Side-chain swaps in an antibody Fv directed at a Bacteroidales diphosphokinase

The target was 2-amino-4-hydroxy-6-hydroxymethyldihydropteridine diphosphokinase from Bacteroidales.

Target sequence, whose residues carry no prefix: MKVIVSLGSNKNQIENIEIAEKELKTFFSAIRFSTTQYTGDGYYNAVGVGETALSYDELRLHAKSLEKRLGRTDDRETIPIDVDILEQNGHCHKPEDMAREYNIILLKELE

Starting Fv, numbered sequentially along its heavy (H:) and light (L:) chains: VH: EVQLVESGGGLVQPGGSLRLSCAASGFTLSLYEMHWVRQAPGKGLEWVASIKQDKDYISYADSVKGRFTISADTSKNTAYLQMNSLRAEDTAVYYCAREGKDGRKPLGFDYWGQGTLVTVSS VL: DIQMTQSPSSLSASVGDRVTITCRASQSIGNSLAWYQQKPGKAPKLLIYSASTLQSGVPSRFSGSRSGTDFTLTISSLQPEDFATYYCQQLLKTRWTFGQGTKVEIK

All structures and effects on binding were a model's predictions, presumably reasonable but never measured.

The first mutant combined L:G30R and L:K93L. L:G30 in CDR-L1 had no stable contact, while L:K93 in CDR-L3 lay against D74 and formed a salt bridge with it. The predicted outcome for target engagement was an improvement, and this mutant became the reference. L:R30 bridged to D75 and E77, L:L93 and L:L92 packed against D75, and L:T94 gained a hydrogen bond to D74. Arginine plausibly suited this acidic loop, although the two swaps were not tested separately.

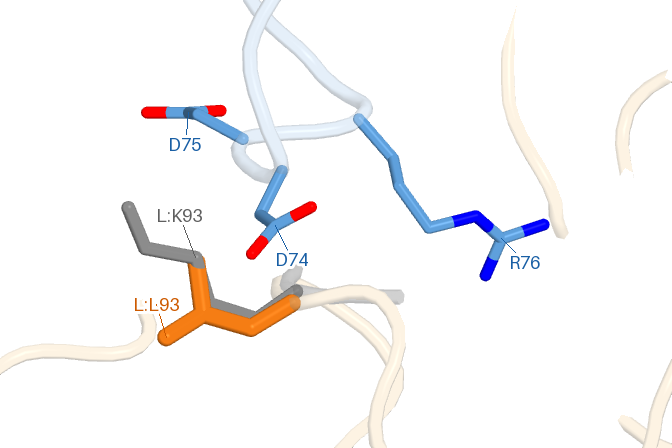
L:K93L beside D74, D75 and R76, with the old side chain gray, the new one orange and target residues blue. Only one of the repeated predictions is pictured each time, with dashes for its possible hydrogen bonds; the text counts only contacts that most of the models share.

The second mutant carried L:L92A and the reversion L:L93K. Both leucines had touched D75, and L:L92 had also met E77 and the backbone of R76. This variant was predicted to bind about as strongly as the reference, which was kept. L:A92 preserved the backbone hydrogen bond and the E77 contact, L:K93 returned to D74, and L:R30 lost its bridge to D75. The leucines thus appeared dispensable, hinting that the earlier gain owed more to L:R30.

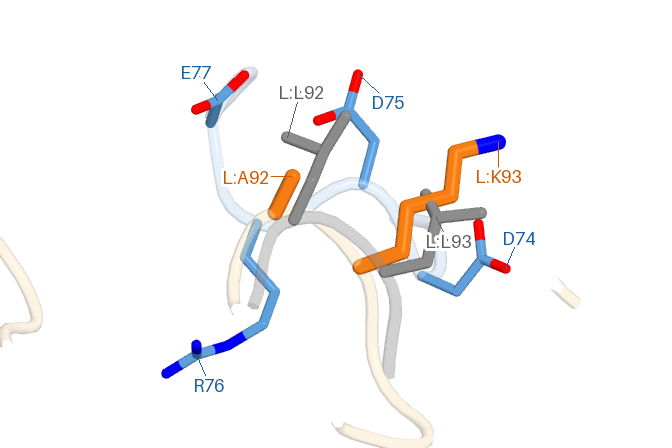
L:L92A and L:L93K beside target residues D74 to E77.

The third mutant paired H:R104N in CDR-H3 with L:T94P. H:R104 had hydrogen-bonded to T39, G40 and N45, bridged to D41 and rested on Y43; L:T94 had bonded to D74 and packed against D74 and R76. If tested, the pair would be expected to fall far behind the reference. H:N104 contacted Y43 and D82, while L:P94 kept only the packing against D74. Proline lacks both an amide hydrogen and a hydroxyl, which probably explained the missing bonds to D74, but either swap could have been costly.

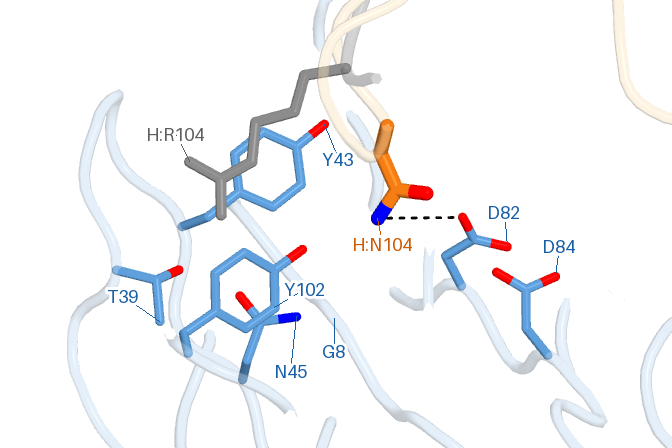
H:R104N among target residues T39, Y43, N45 and D82.

The fourth mutant introduced H:L31V, H:P106D and L:L92F. H:L31 in CDR-H1 had grazed H93 and K94, H:P106 in CDR-H3 had rested against R76, and L:L92 had contacted D75 through E77. The computed outcome for engagement was a large loss. H:V31 remained peripheral, H:D106 formed a salt bridge with R76, and L:F92 kept the leucine's contacts, but the bonds from L:R30 to D75 and from the L:T94 side chain to D74 disappeared. The new charge pair may not have repaid the loss of proline's packing and rigidity.

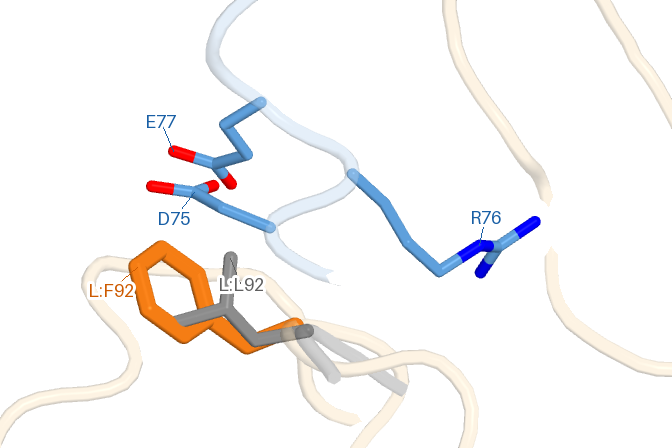
L:L92F beside target residues D75, R76 and E77.

The fifth mutant replaced three acidic residues through H:E33Q, H:D54H and H:D56S. H:E33 in CDR-H1 had bridged to R76, while H:D54 and H:D56 in CDR-H2 had bridged to K94 and R60, respectively. Modelled binding was far weaker than that of the reference. H:H54 and H:S56 made hydrogen bonds, but all three bridges vanished, and neighbouring H:K55 lost E67 and V83. Removing negative charge opposite a basic surface was a likely cause, though no single swap could be blamed.

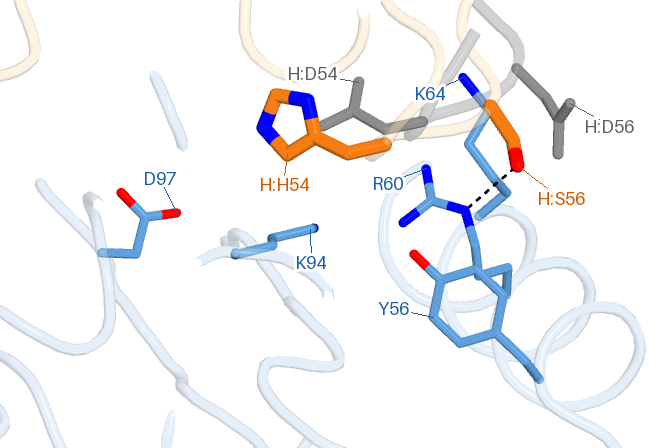
H:D54H and H:D56S near target residues R60, K64 and K94.

The sixth mutant combined H:R104W and L:W96L. The arginine had held its polar network around Y43, and L:W96 in CDR-L3 had lain against R76. In a test, this variant would be expected to come out about level with the reference, and it was not carried forward. H:W104 only packed against Y43, and L:L96 still reached R76. The arginine's hydrogen bonds therefore seemed replaceable, perhaps because a broad ring against Y43 compensated.

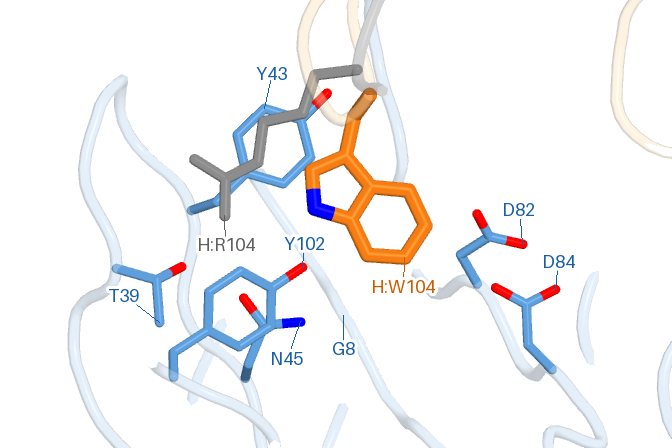
H:R104W among target residues T39, Y43, N45 and Y102.

The seventh mutant carried H:Q53H and L:S32R. H:Q53 in CDR-H2 had lightly touched R60, and L:S32 in CDR-L1 had hydrogen-bonded to E77. The predicted result for engagement was a large loss. H:H53 found no lasting partner, whereas L:R32 packed against E77 and formed a salt bridge with it. These contacts did not explain the decline.

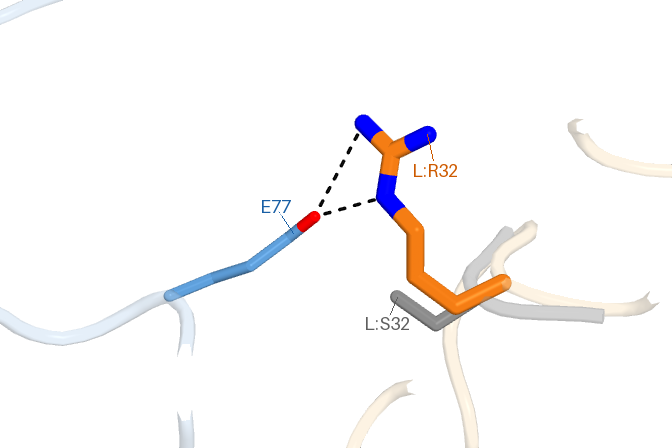
L:S32R beside target residue E77.

The eighth mutant joined H:R104S to L:L93N, replacing the arginine at Y43 and the leucine at D75. It was predicted to bind less strongly than the reference. H:S104 touched Y43 and bonded to D82 but lacked the arginine's network. L:N93 shifted to D74, and L:T94 lost its backbone bond to that residue. Either the smaller side chain at H:104 or the disturbed CDR-L3 could have been responsible.

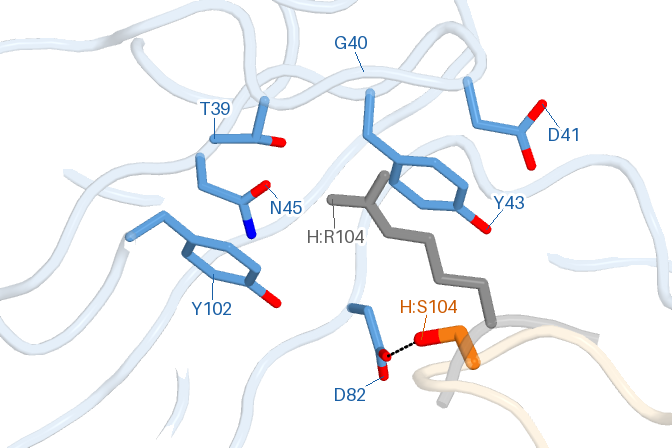
H:R104S among target residues T39, D41, Y43 and D82.

The ninth mutant altered CDR-H1 with H:L31H, H:Y32R and H:E33D. H:L31 had skimmed H93 and K94, H:Y32 had just reached E96, and H:E33 had bridged to R76. If tested, it would be expected to trail the reference by a wide margin. H:H31 engaged H93 and P95 and H:R32 bridged to E96, but H:D33 made no stable contact. H:D54 also stopped packing against K94 and H:Y57 lost its bond to E67, suggesting that the new contacts came at the expense of CDR-H2.

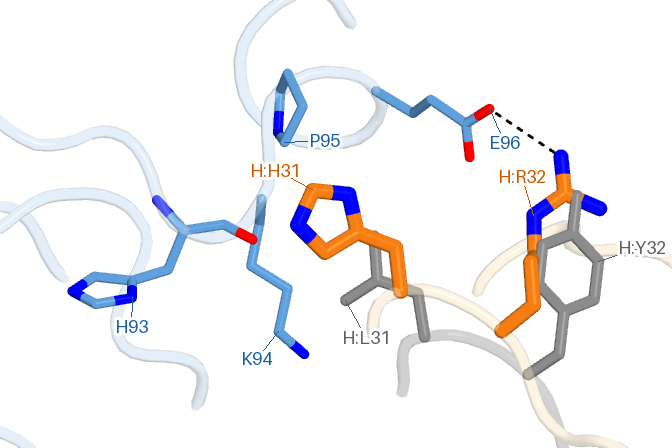
H:L31H and H:Y32R beside target residues H93 to E96.

The tenth mutant comprised H:E33W, H:K55R and H:R104F. H:K55 in CDR-H2 had bridged to E67, D82 and D84 and bonded to the V83 backbone; the other two had engaged R76 and the Y43 region. The modelled outcome was a large loss of engagement. H:W33 only brushed R76, and H:F104 packed against Y43 and D82. H:R55 lost D84 and V83 and approached the like-charged R72, against which H:Y57 no longer packed. The acidic site may have fitted lysine's compact tip better, although that swap was not isolated.

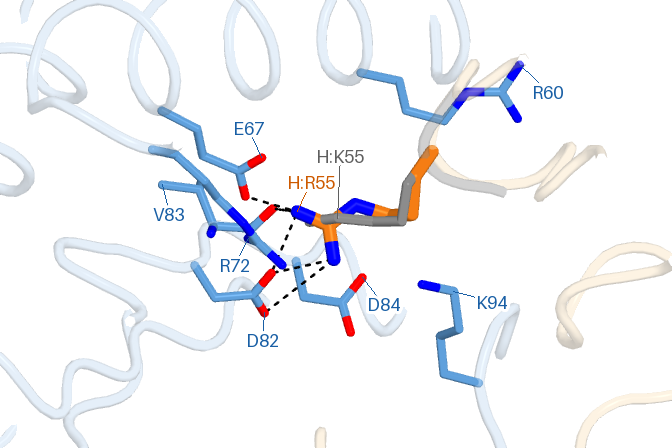
H:K55R among target residues E67, R72, D82, V83 and D84.

The eleventh mutant paired H:D56Y with H:R104T. H:D56 had bridged to R60 and contacted K64, and H:R104 had bonded to the residues around Y43. Computed binding was weaker than that of the reference. H:Y56 spread over D57, R60 and L61, while H:T104 contacted only Y43. The added packing apparently did not offset the polar contacts lost at the two sites.

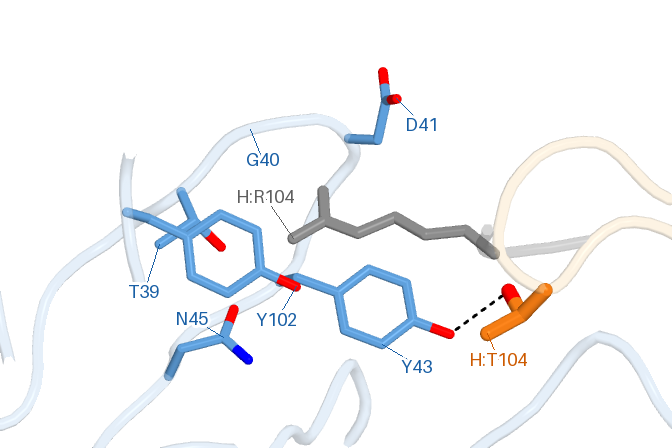
H:R104T among target residues T39, D41, Y43 and N45.

The twelfth mutant combined H:D56Y with L:L92P and L:L93P, replacing the aspartate at R60 and both leucines at D75. In a test, it would be expected to finish far behind the reference. No reliable binding arrangement emerged, so new contacts could not be assigned. Consecutive prolines may have distorted the CDR-L3 backbone that paired with the target loop.

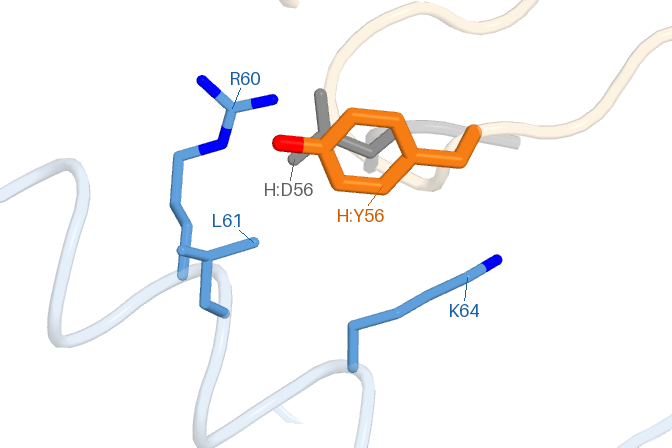
H:D56Y with target residues R60, L61 and K64.

The thirteenth mutant carried H:L31I and H:E33D. The leucine had made glancing contact with H93 and K94, and the glutamate had paired with R76. The predicted outcome for engagement was a loss. H:I31 packed against E96 and H:D33 retained the salt bridge, so the contacts offered no clear reason.

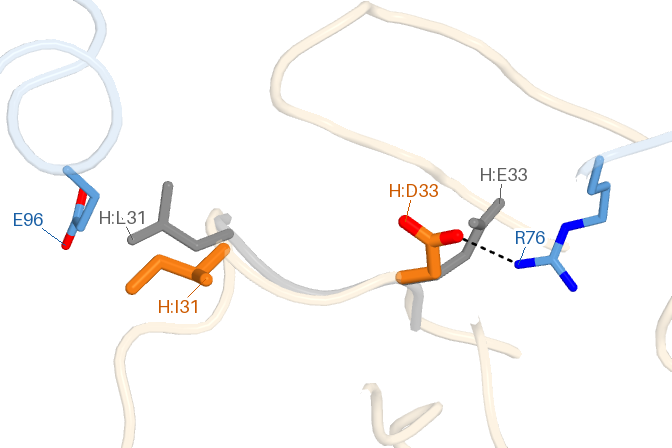
H:L31I and H:E33D near target residues R76 and E96, with the old binder laid onto the new pose.

The fourteenth mutant brought together H:E33Y, L:T94S and L:W96L. All three old residues had contacted R76, and L:T94 had also bonded to D74. This variant was predicted to bind more strongly than the reference and took its place. H:Y33 grazed R72 and R76, L:L96 only brushed R76, and L:S94 kept the backbone bond to D74 and the packing against R76. H:R104 gained a backbone bond to Y43. The salt bridge at H:33 was evidently not essential. Redistributing bulk around R76 may have helped, but the contacts explained little of the gain.

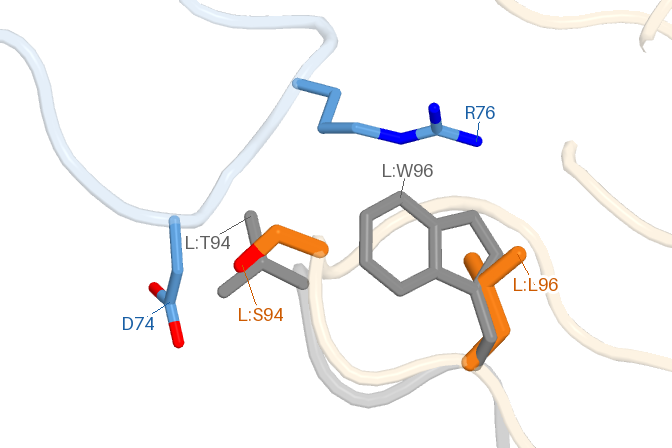
L:T94S and L:W96L beside target residues D74 and R76.

The fifteenth mutant added H:Y57L, L:L91E and L:L96F to the new reference. H:Y57 in CDR-H2 had hydrogen-bonded to E67 and R72 and lain against R72; L:L91 had bonded to R76 through its backbone, and L:L96 had skimmed R76. If tested, this variant would be expected to come out behind the reference. H:L57 kept only the packing, L:E91 gained no salt bridge, and L:F96 packed against R76. Loss of the tyrosine's hydrogen bonds was the most evident candidate cause.

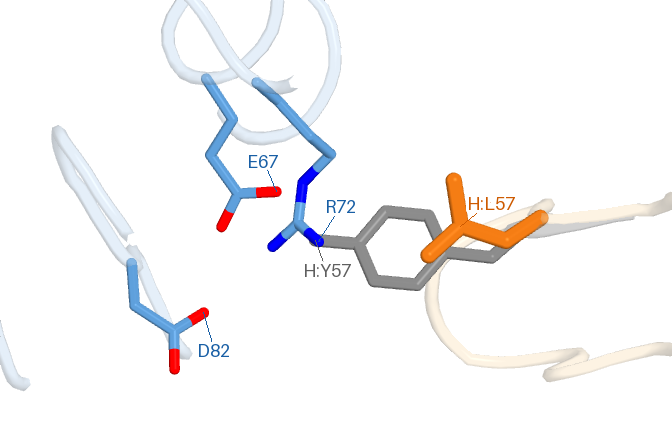
H:Y57L near target residues E67, R72 and D82.

The sixteenth mutant combined H:L31N, H:K101L and L:S94K. H:L31 had lightly touched H93 through P95, H:K101 in CDR-H3 had bridged to E96, and L:S94 had contacted D74 and R76. Predicted binding was far weaker than that of the reference. H:N31 bonded to the H93 backbone, H:L101 merely packed against E96, and L:K94 held D74 but left R76. H:Y57 lost its contacts with E67 and R72, suggesting a disturbance beyond the swapped sites.

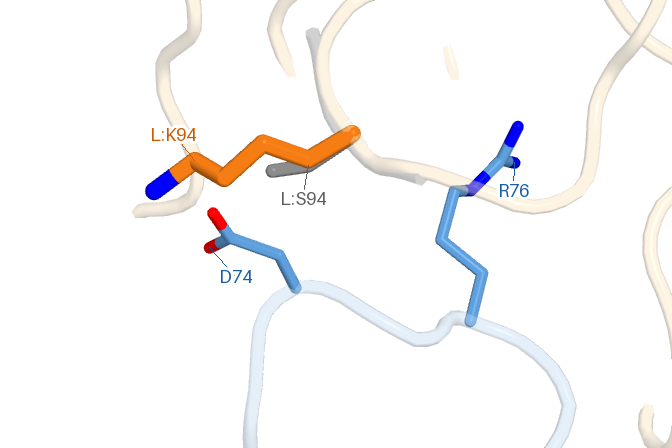
L:S94K beside target residues D74 and R76.

The best design overall was the fourteenth mutant, carrying H:E33Y, L:G30R, L:K93L, L:T94S and L:W96L. It was predicted to bind far better than the starting Fv, with a confidently modelled interface.

Final sequence: VH: EVQLVESGGGLVQPGGSLRLSCAASGFTLSLYYMHWVRQAPGKGLEWVASIKQDKDYISYADSVKGRFTISADTSKNTAYLQMNSLRAEDTAVYYCAREGKDGRKPLGFDYWGQGTLVTVSS VL: DIQMTQSPSSLSASVGDRVTITCRASQSIRNSLAWYQQKPGKAPKLLIYSASTLQSGVPSRFSGSRSGTDFTLTISSLQPEDFATYYCQQLLLSRLTFGQGTKVEIK

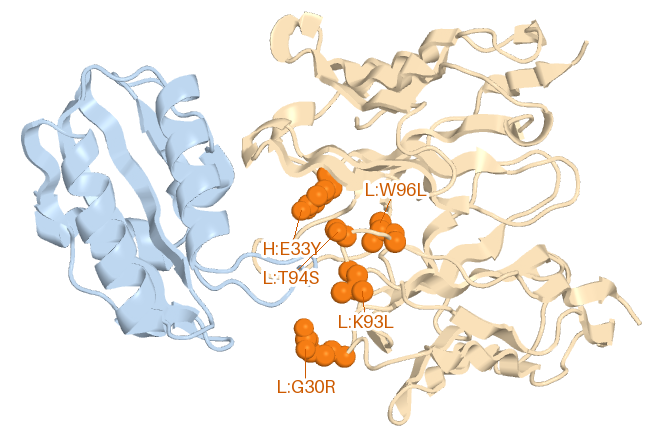
The final complex, with the target pale blue, the binder pale orange and side chains that differ from the start as orange spheres.

Taken together, the predictions favored a binder that held three regions, although swaps always came in groups and single-position preferences remained inferences. At the loop from D74 to E77, they favored arginine at L:30 facing D75 and E77, serine at L:32, and CDR-L3 backbone bonds from L:91, L:92 and L:94. Serine or threonine suited L:94, while H:E99 supplied a countercharge for R76 and H:P106 packed against it. Tyrosine at H:33 was favored in the company of L:S94 and L:L96.

At the mixed-charge surface facing CDR-H2, the predictions favored aspartates at H:54 and H:56 for K94 and R60, lysine at H:55 for E67, D82 and D84, and tyrosine at H:57 for E67 and R72. At Y43, they favored a large side chain at H:104, either arginine or possibly tryptophan. Disfavored combinations included those that placed proline in CDR-L3, enlarged L:32 or L:94, shortened H:33 to aspartate, or stripped CDR-H2 of polar contacts. An added salt bridge was not in itself a reliable sign of stronger predicted binding.